Engineer: The target is a DUF1833 domain-containing protein from Enterobacterales.

Target sequence: MAATITPLMDGLFTSLRSFLIAHVTVTSCRQAQQNKTAMPTGDFIVMTPLGVDGLSTNAVSYQFDPDSDTNTETHNRTTVWRCQIDFYGESAQEFANIIAMICRSDYSCEWFRRYKAETGNPLITPLFCTDPKQTAMINGEDQWENRWTCDLHAQIPASVVVPQQFMTYASVRADSVDAKFPPENV

Starting minibinder: SHELERRIEARILRRMEENPDRPAEFAKEFIREVLREFGLPESQYSAVKRIFNKVLLRFFMRRISQ

Structure prediction before any mutation:
Amino acid sequence: MAATITPLMDGLFTSLRSFLIAHVTVTSCRQAQQNKTAMPTGDFIVMTPLGVDGLSTNAVSYQFDPDSDTNTETHNRTTVWRCQIDFYGESAQEFANIIAMICRSDYSCEWFRRYKAETGNPLITPLFCTDPKQTAMINGEDQWENRWTCDLHAQIPASVVVPQQFMTYASVRADSVDAKFPPENV
Amino acid sequence: SHELERRIEARILRRMEENPDRPAEFAKEFIREVLREFGLPESQYSAVKRIFNKVLLRFFMRRISQ
């Protein structure tokens, strides 16, 4: 038996992608990839995870499931997820400023609460975005790309569930990143 | 052209009010719908998108100030 961790990183990206495409007019919103990929055209977003930090001590609860005759131990804590958001295209600066403004307001927190209630996808509670900054880069085709970047800092509830019979010491890192999740445009 | 722009703005605002949690989602398809409804050529896509983004910003500013 193995420990499980929630939320998974792919779920966080699903929630963040949904928020971004709902609020700015981009052609795609994808996770950063290590492979060469064709550059999207128009205005688009790339998300890059920067890590997860702990905010509180763990809260522990114990469960017994009589149907499966198992004991489990759940470790909960509040964490801060950091995600870099890169905006490309002619509207990149405008969109970065809009997202940074929205993330500092109660509107974004309320939006994600409604989104979780509607979809069941992981809750993200924005704390703030850093001020957008222009970061020029040269792509794989030797073209200069206009890029505006802000970093989202958001509170997420993290949970680790371990089987109690096999609990010795579970070292689970909440920032473990699984395989890429293909982004969808439009 | 001021009157045409105001009509396009009103149409865009109505769509955003009907879907207030996702006002920018599927904007590309909607902008093309606006082009058809107003008899505008595809070459006007960028102009309608600029109007869309202007209305979108106004929409957010109202929501944030409440």

Analyst: Every structure and outcome here is a model's prediction, not an experimental measurement.

Engineer: What is the expected binding outcome of N53P?

Analyst: Probably diminished binding. In the binder's third helix, Asn53 hydrogen-bonds to target Thr25 and rests against Phe95. Proline cannot make that side-chain bond, but the mutant has no reliable pose, so the cause is uncertain. The starting design remains the current lead.

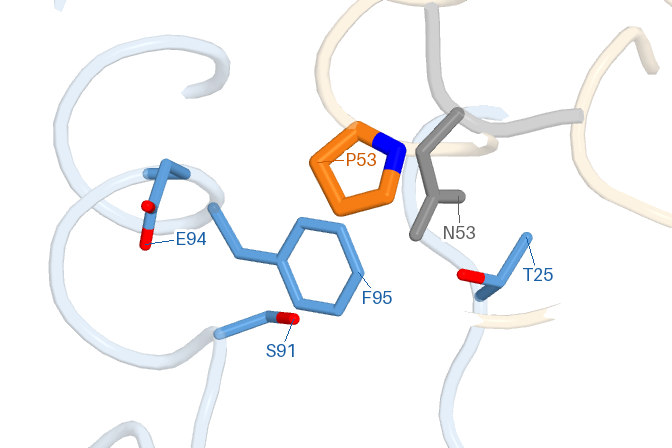
N53P near target Thr25, Ser91, Glu94 and Phe95, with the old side chain gray, the new one orange and target residues blue. Dashes in these pictures mark polar contacts in a single prediction; the discussion ignores those that don't recur across predictions.

Engineer: After A27D, how well does the binder bind?

Analyst: Far less well, the prediction says. Ala27, in the binder's second helix, sits against target Thr25. Aspartate leaves the docking uncertain, perhaps because this spot cannot accommodate extra bulk and charge.

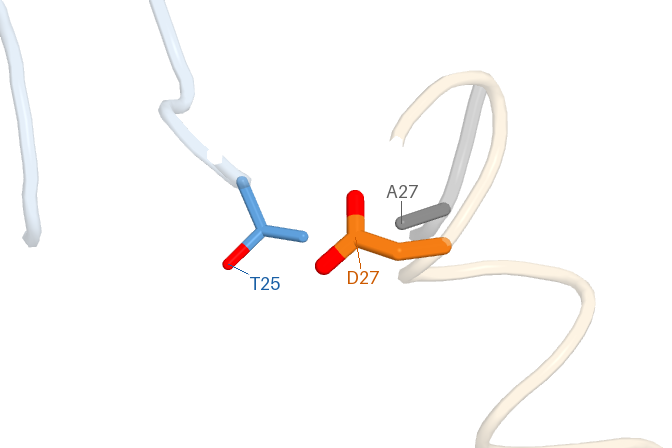
A27D beside target Thr25.

Engineer: Is D21S bad news for binding?

Analyst: Yes, predicted binding suffers badly, and no convincing pose remains. Binder loop residue Asp21 lies against target Trp111, makes a backbone hydrogen bond to it and forms a salt bridge with Arg114. Serine could keep a backbone bond, so the missing charge is the likelier problem.

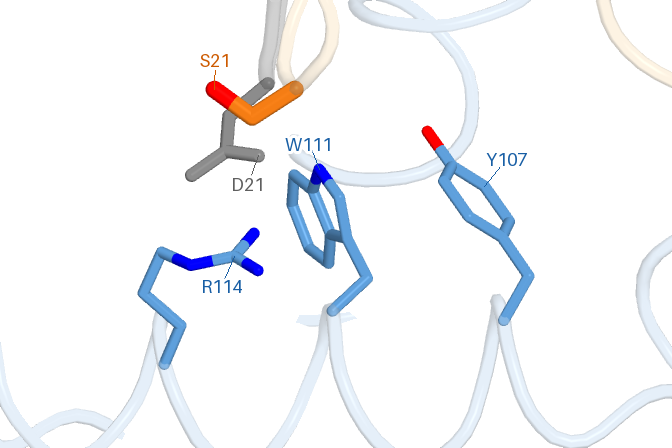
D21S with target Tyr107, Trp111 and Arg114.

Engineer: How does R22M stack up against the current lead?

Analyst: Far behind in predicted binding. Binder Arg22, in the same loop, touches target Ala22 and pairs with Glu118. Methionine is long but uncharged, and losing the salt bridge may be why the mutant cannot be placed reliably.

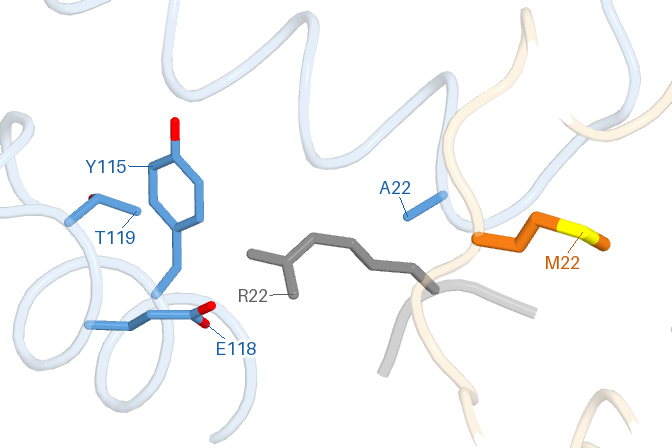
R22M laid onto the earlier design's pose, with target Ala22, Tyr115 and Glu118.

Engineer: What should we expect from L56K+L57V?

Analyst: Sharply diminished binding is predicted, with no dependable pose. In the binder's third helix, Leu56 only grazes target His23, while Leu57 leans on Ile98. Added charge or shorter reach could spoil this largely nonpolar contact, but the mutations' effects cannot be separated.

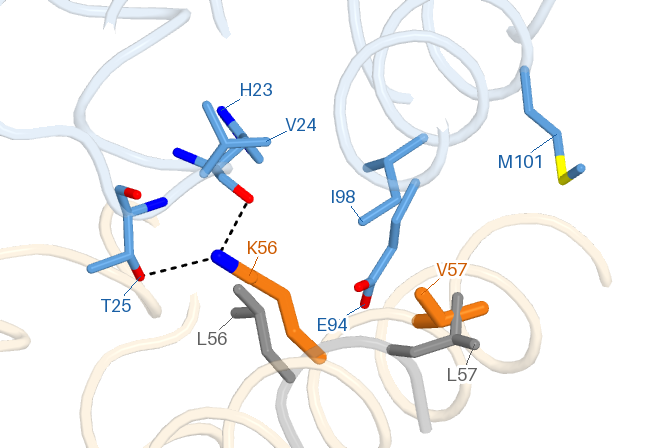
L56K+L57V near target His23, Ile98 and Met101.

Engineer: How well does it bind after F60N?

Analyst: It is expected to bind much less well. Binder Phe60 reaches from the third helix to His23, Ile98 and Ile102 on the target's helices. Small, polar asparagine probably cannot cover that hydrophobic patch, and the mutant's placement is unresolved.

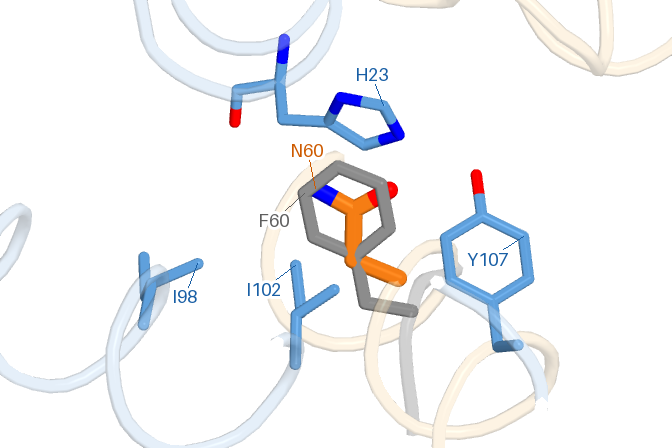
F60N laid onto the earlier design's pose, with target His23, Ile98, Ile102 and Tyr107.

Engineer: Is K28L bad news for binding?

Analyst: No, good news: predicted binding rises. Lys28, in the binder's second helix, has no lasting target contact, whereas leucine settles against Thr27 in a target loop. Its nonpolar side chain plausibly suits threonine's methyl group. This mutant becomes the current lead.

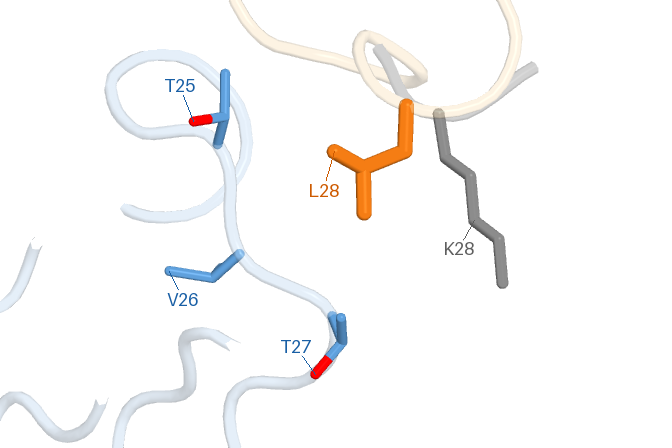
K28L beside target Thr25, Val26 and Thr27.

Engineer: How does adding R63D compare with that lead?

Analyst: It falls far behind in the prediction, without a trustworthy pose. Arg63, in the binder's third helix, lies against target Tyr107 and near the like-charged Arg114. Reversing the charge looks attractive, but arginine's long reach to the aromatic ring may matter more.

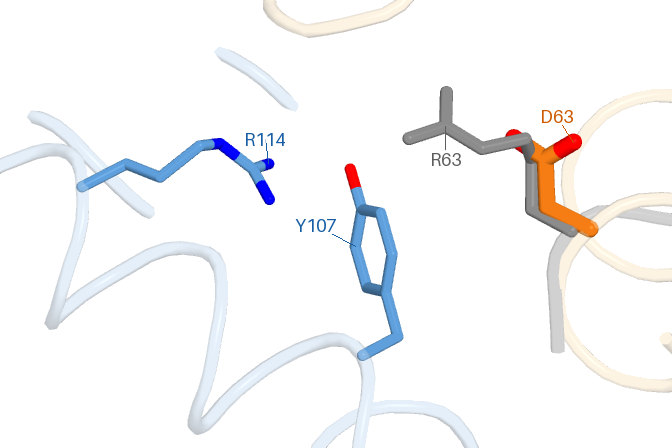
R63D with target Tyr107 and Arg114.

Engineer: What is the expected outcome of A24Y?

Analyst: Probably greatly diminished binding. Binder loop residue Ala24 nestles against target His23 and Val24, with a backbone-to-backbone hydrogen bond to target Ala22. So close an approach likely leaves no room for tyrosine, and no clear docking emerges.

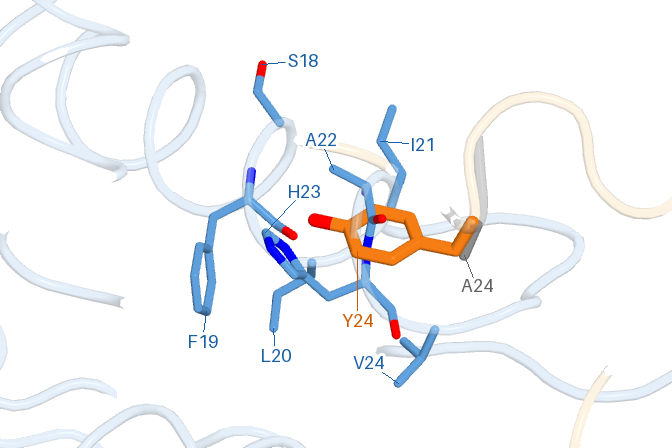
A24Y laid onto the earlier design's pose, with target Ser18 through Val24.

Engineer: And how well does it bind after A24S?

Analyst: Much less well than the current lead, by prediction, again without a settled pose. Serine is barely larger than alanine, so bulk cannot be the whole story. Burying a hydroxyl against target His23 and Val24 may also be costly.

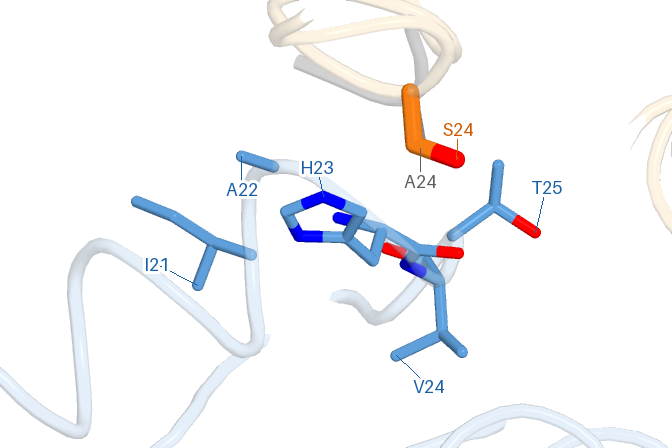
A24S with target Ile21 through Thr25.

Engineer: Is L28Q bad news for binding?

Analyst: Yes, computed binding suffers. Glutamine still meets target Thr27, so the contacts alone don't explain the drop. Taken with lysine, it suggests that binder position 28 prefers a nonpolar side chain. Leu28 stays.

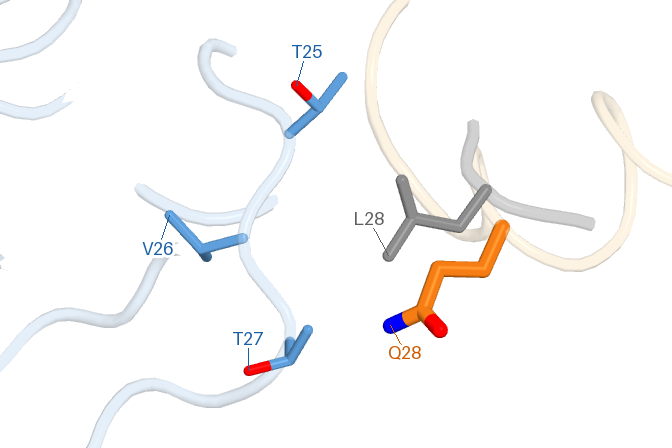
L28Q beside target Thr25, Val26 and Thr27.

Engineer: How does N53P stack up when added to the current lead?

Analyst: Far ahead in predicted binding, and it becomes the current lead. Binder Pro53 gives up the hydrogen bond to target Thr25, keeps Phe95 and adds Glu94. Elsewhere, binder Pro23 now touches target His23, binder Arg50 meets target Glu90, and binder Leu57 reaches target Met101. Binder Arg63 also no longer sits near target Arg114.

These scattered changes suggest the binder seats itself differently. The same mutation ranks worse with Lys28 in place, so its benefit appears to depend on Leu28, though the contacts don't show how.

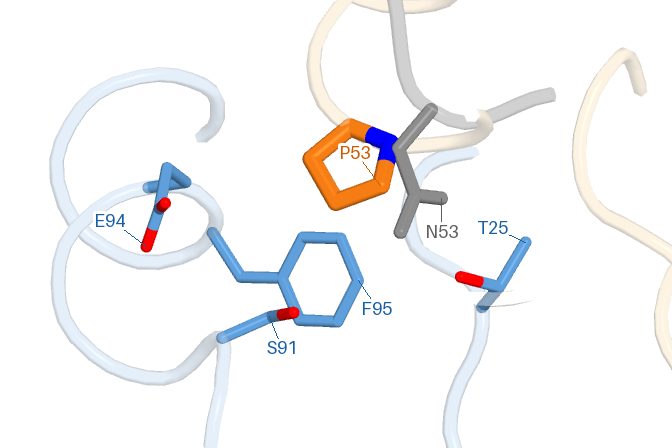
N53P with target Thr25, Ser91, Glu94 and Phe95.

Engineer: What is the expected outcome of P20A+I64A on top of that?

Analyst: Probably much weaker binding, with no credible pose. Binder Pro20 only brushes target Tyr107, while Ile64, late in the binder's third helix, covers target Met101, Ser105 and Tyr107. Alanine could loosen the loop at position 20 or leave a gap at 64, and either or both may be responsible.

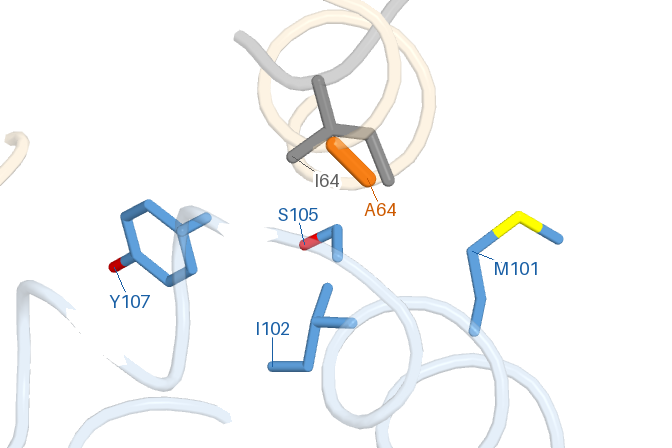
I64A with target Met101, Ile102, Ser105 and Tyr107.

Engineer: After A24F, how well does it bind?

Analyst: Far less well, as modelled, and its docking is uncertain. Binder Ala24 now fits against target Thr25 as well as His23 and Val24, and keeps its backbone bond. Phenylalanine is nonpolar but large, so together with tyrosine and serine it suggests this position must be both tiny and nonpolar.

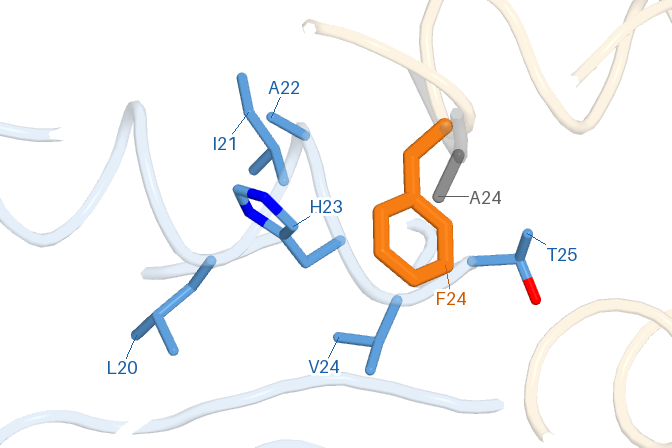
A24F laid onto the earlier design's pose, with target Leu20 through Thr25.

Engineer: Is R15W+F26G bad news for binding?

Analyst: No, predicted binding improves, and both mutations are kept. Position 15 is in the binder's first helix and position 26 in its loop. Neither holds a target contact before or after, so contacts don't explain the gain. An effect on the binder's own shape is possible, but neither mutation can be credited alone.

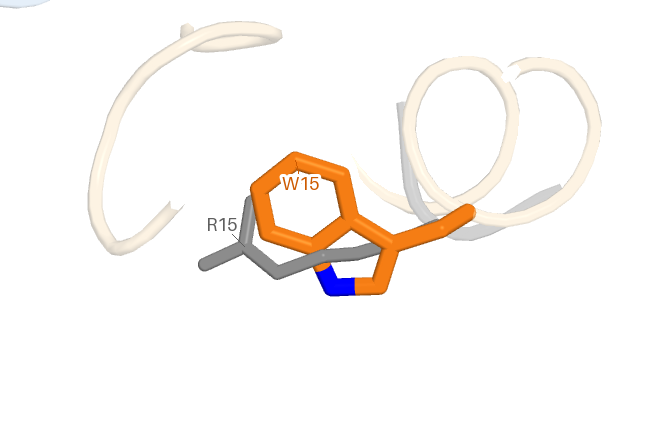
R15W, with no target residue close enough to be drawn.

Engineer: Which design ranks best overall?

Analyst: The one carrying R15W+F26G+K28L+N53P. Its predicted binding is far better than the starting design's, and its interface is modelled with confidence.

Final sequence: SHELERRIEARILRWMEENPDRPAEGALEFIREVLREFGLPESQYSAVKRIFPKVLLRFFMRRISQ

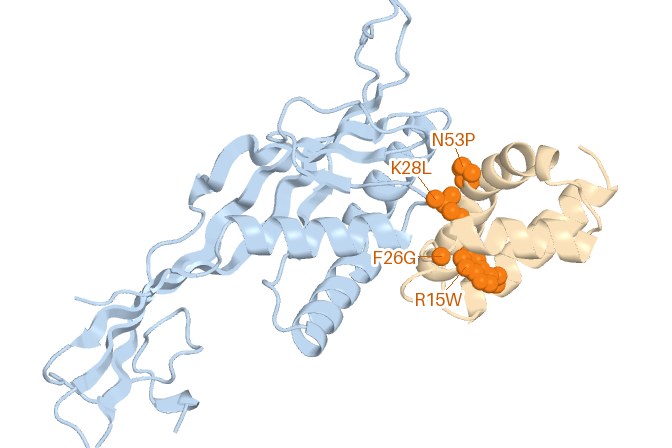
The whole final complex, with the target pale blue, the binder pale orange and side chains that differ from the start as orange spheres.

Engineer: What does this target want from a binder?

Analyst: The predictions favor a close fit along target Ala22 to Thr27, with tiny, nonpolar Ala24 and Ala27 on the binder and hydrophobic Leu28 beside them. In the binder's loop, they favor acidic Asp21 facing target Arg114, and long, polar Arg22, which in the final design hydrogen-bonds to target Ser18.

Along the third helix, they favor sizeable hydrophobic side chains over target Ile98, Met101 and Ile102. The case is clearest for binder Phe60, since Leu57 and Ile64 change only in paired mutants. Binder Pro53 is favored against target Glu94 and Phe95 when Leu28 is present, and binder Trp15 and Gly26 are favored as a pair.

They argue against bulk or polarity at binder position 24, aspartate at 27 or 63, lysine or glutamine at 28, a small polar residue at 60, and removing the charge at 21 or 22.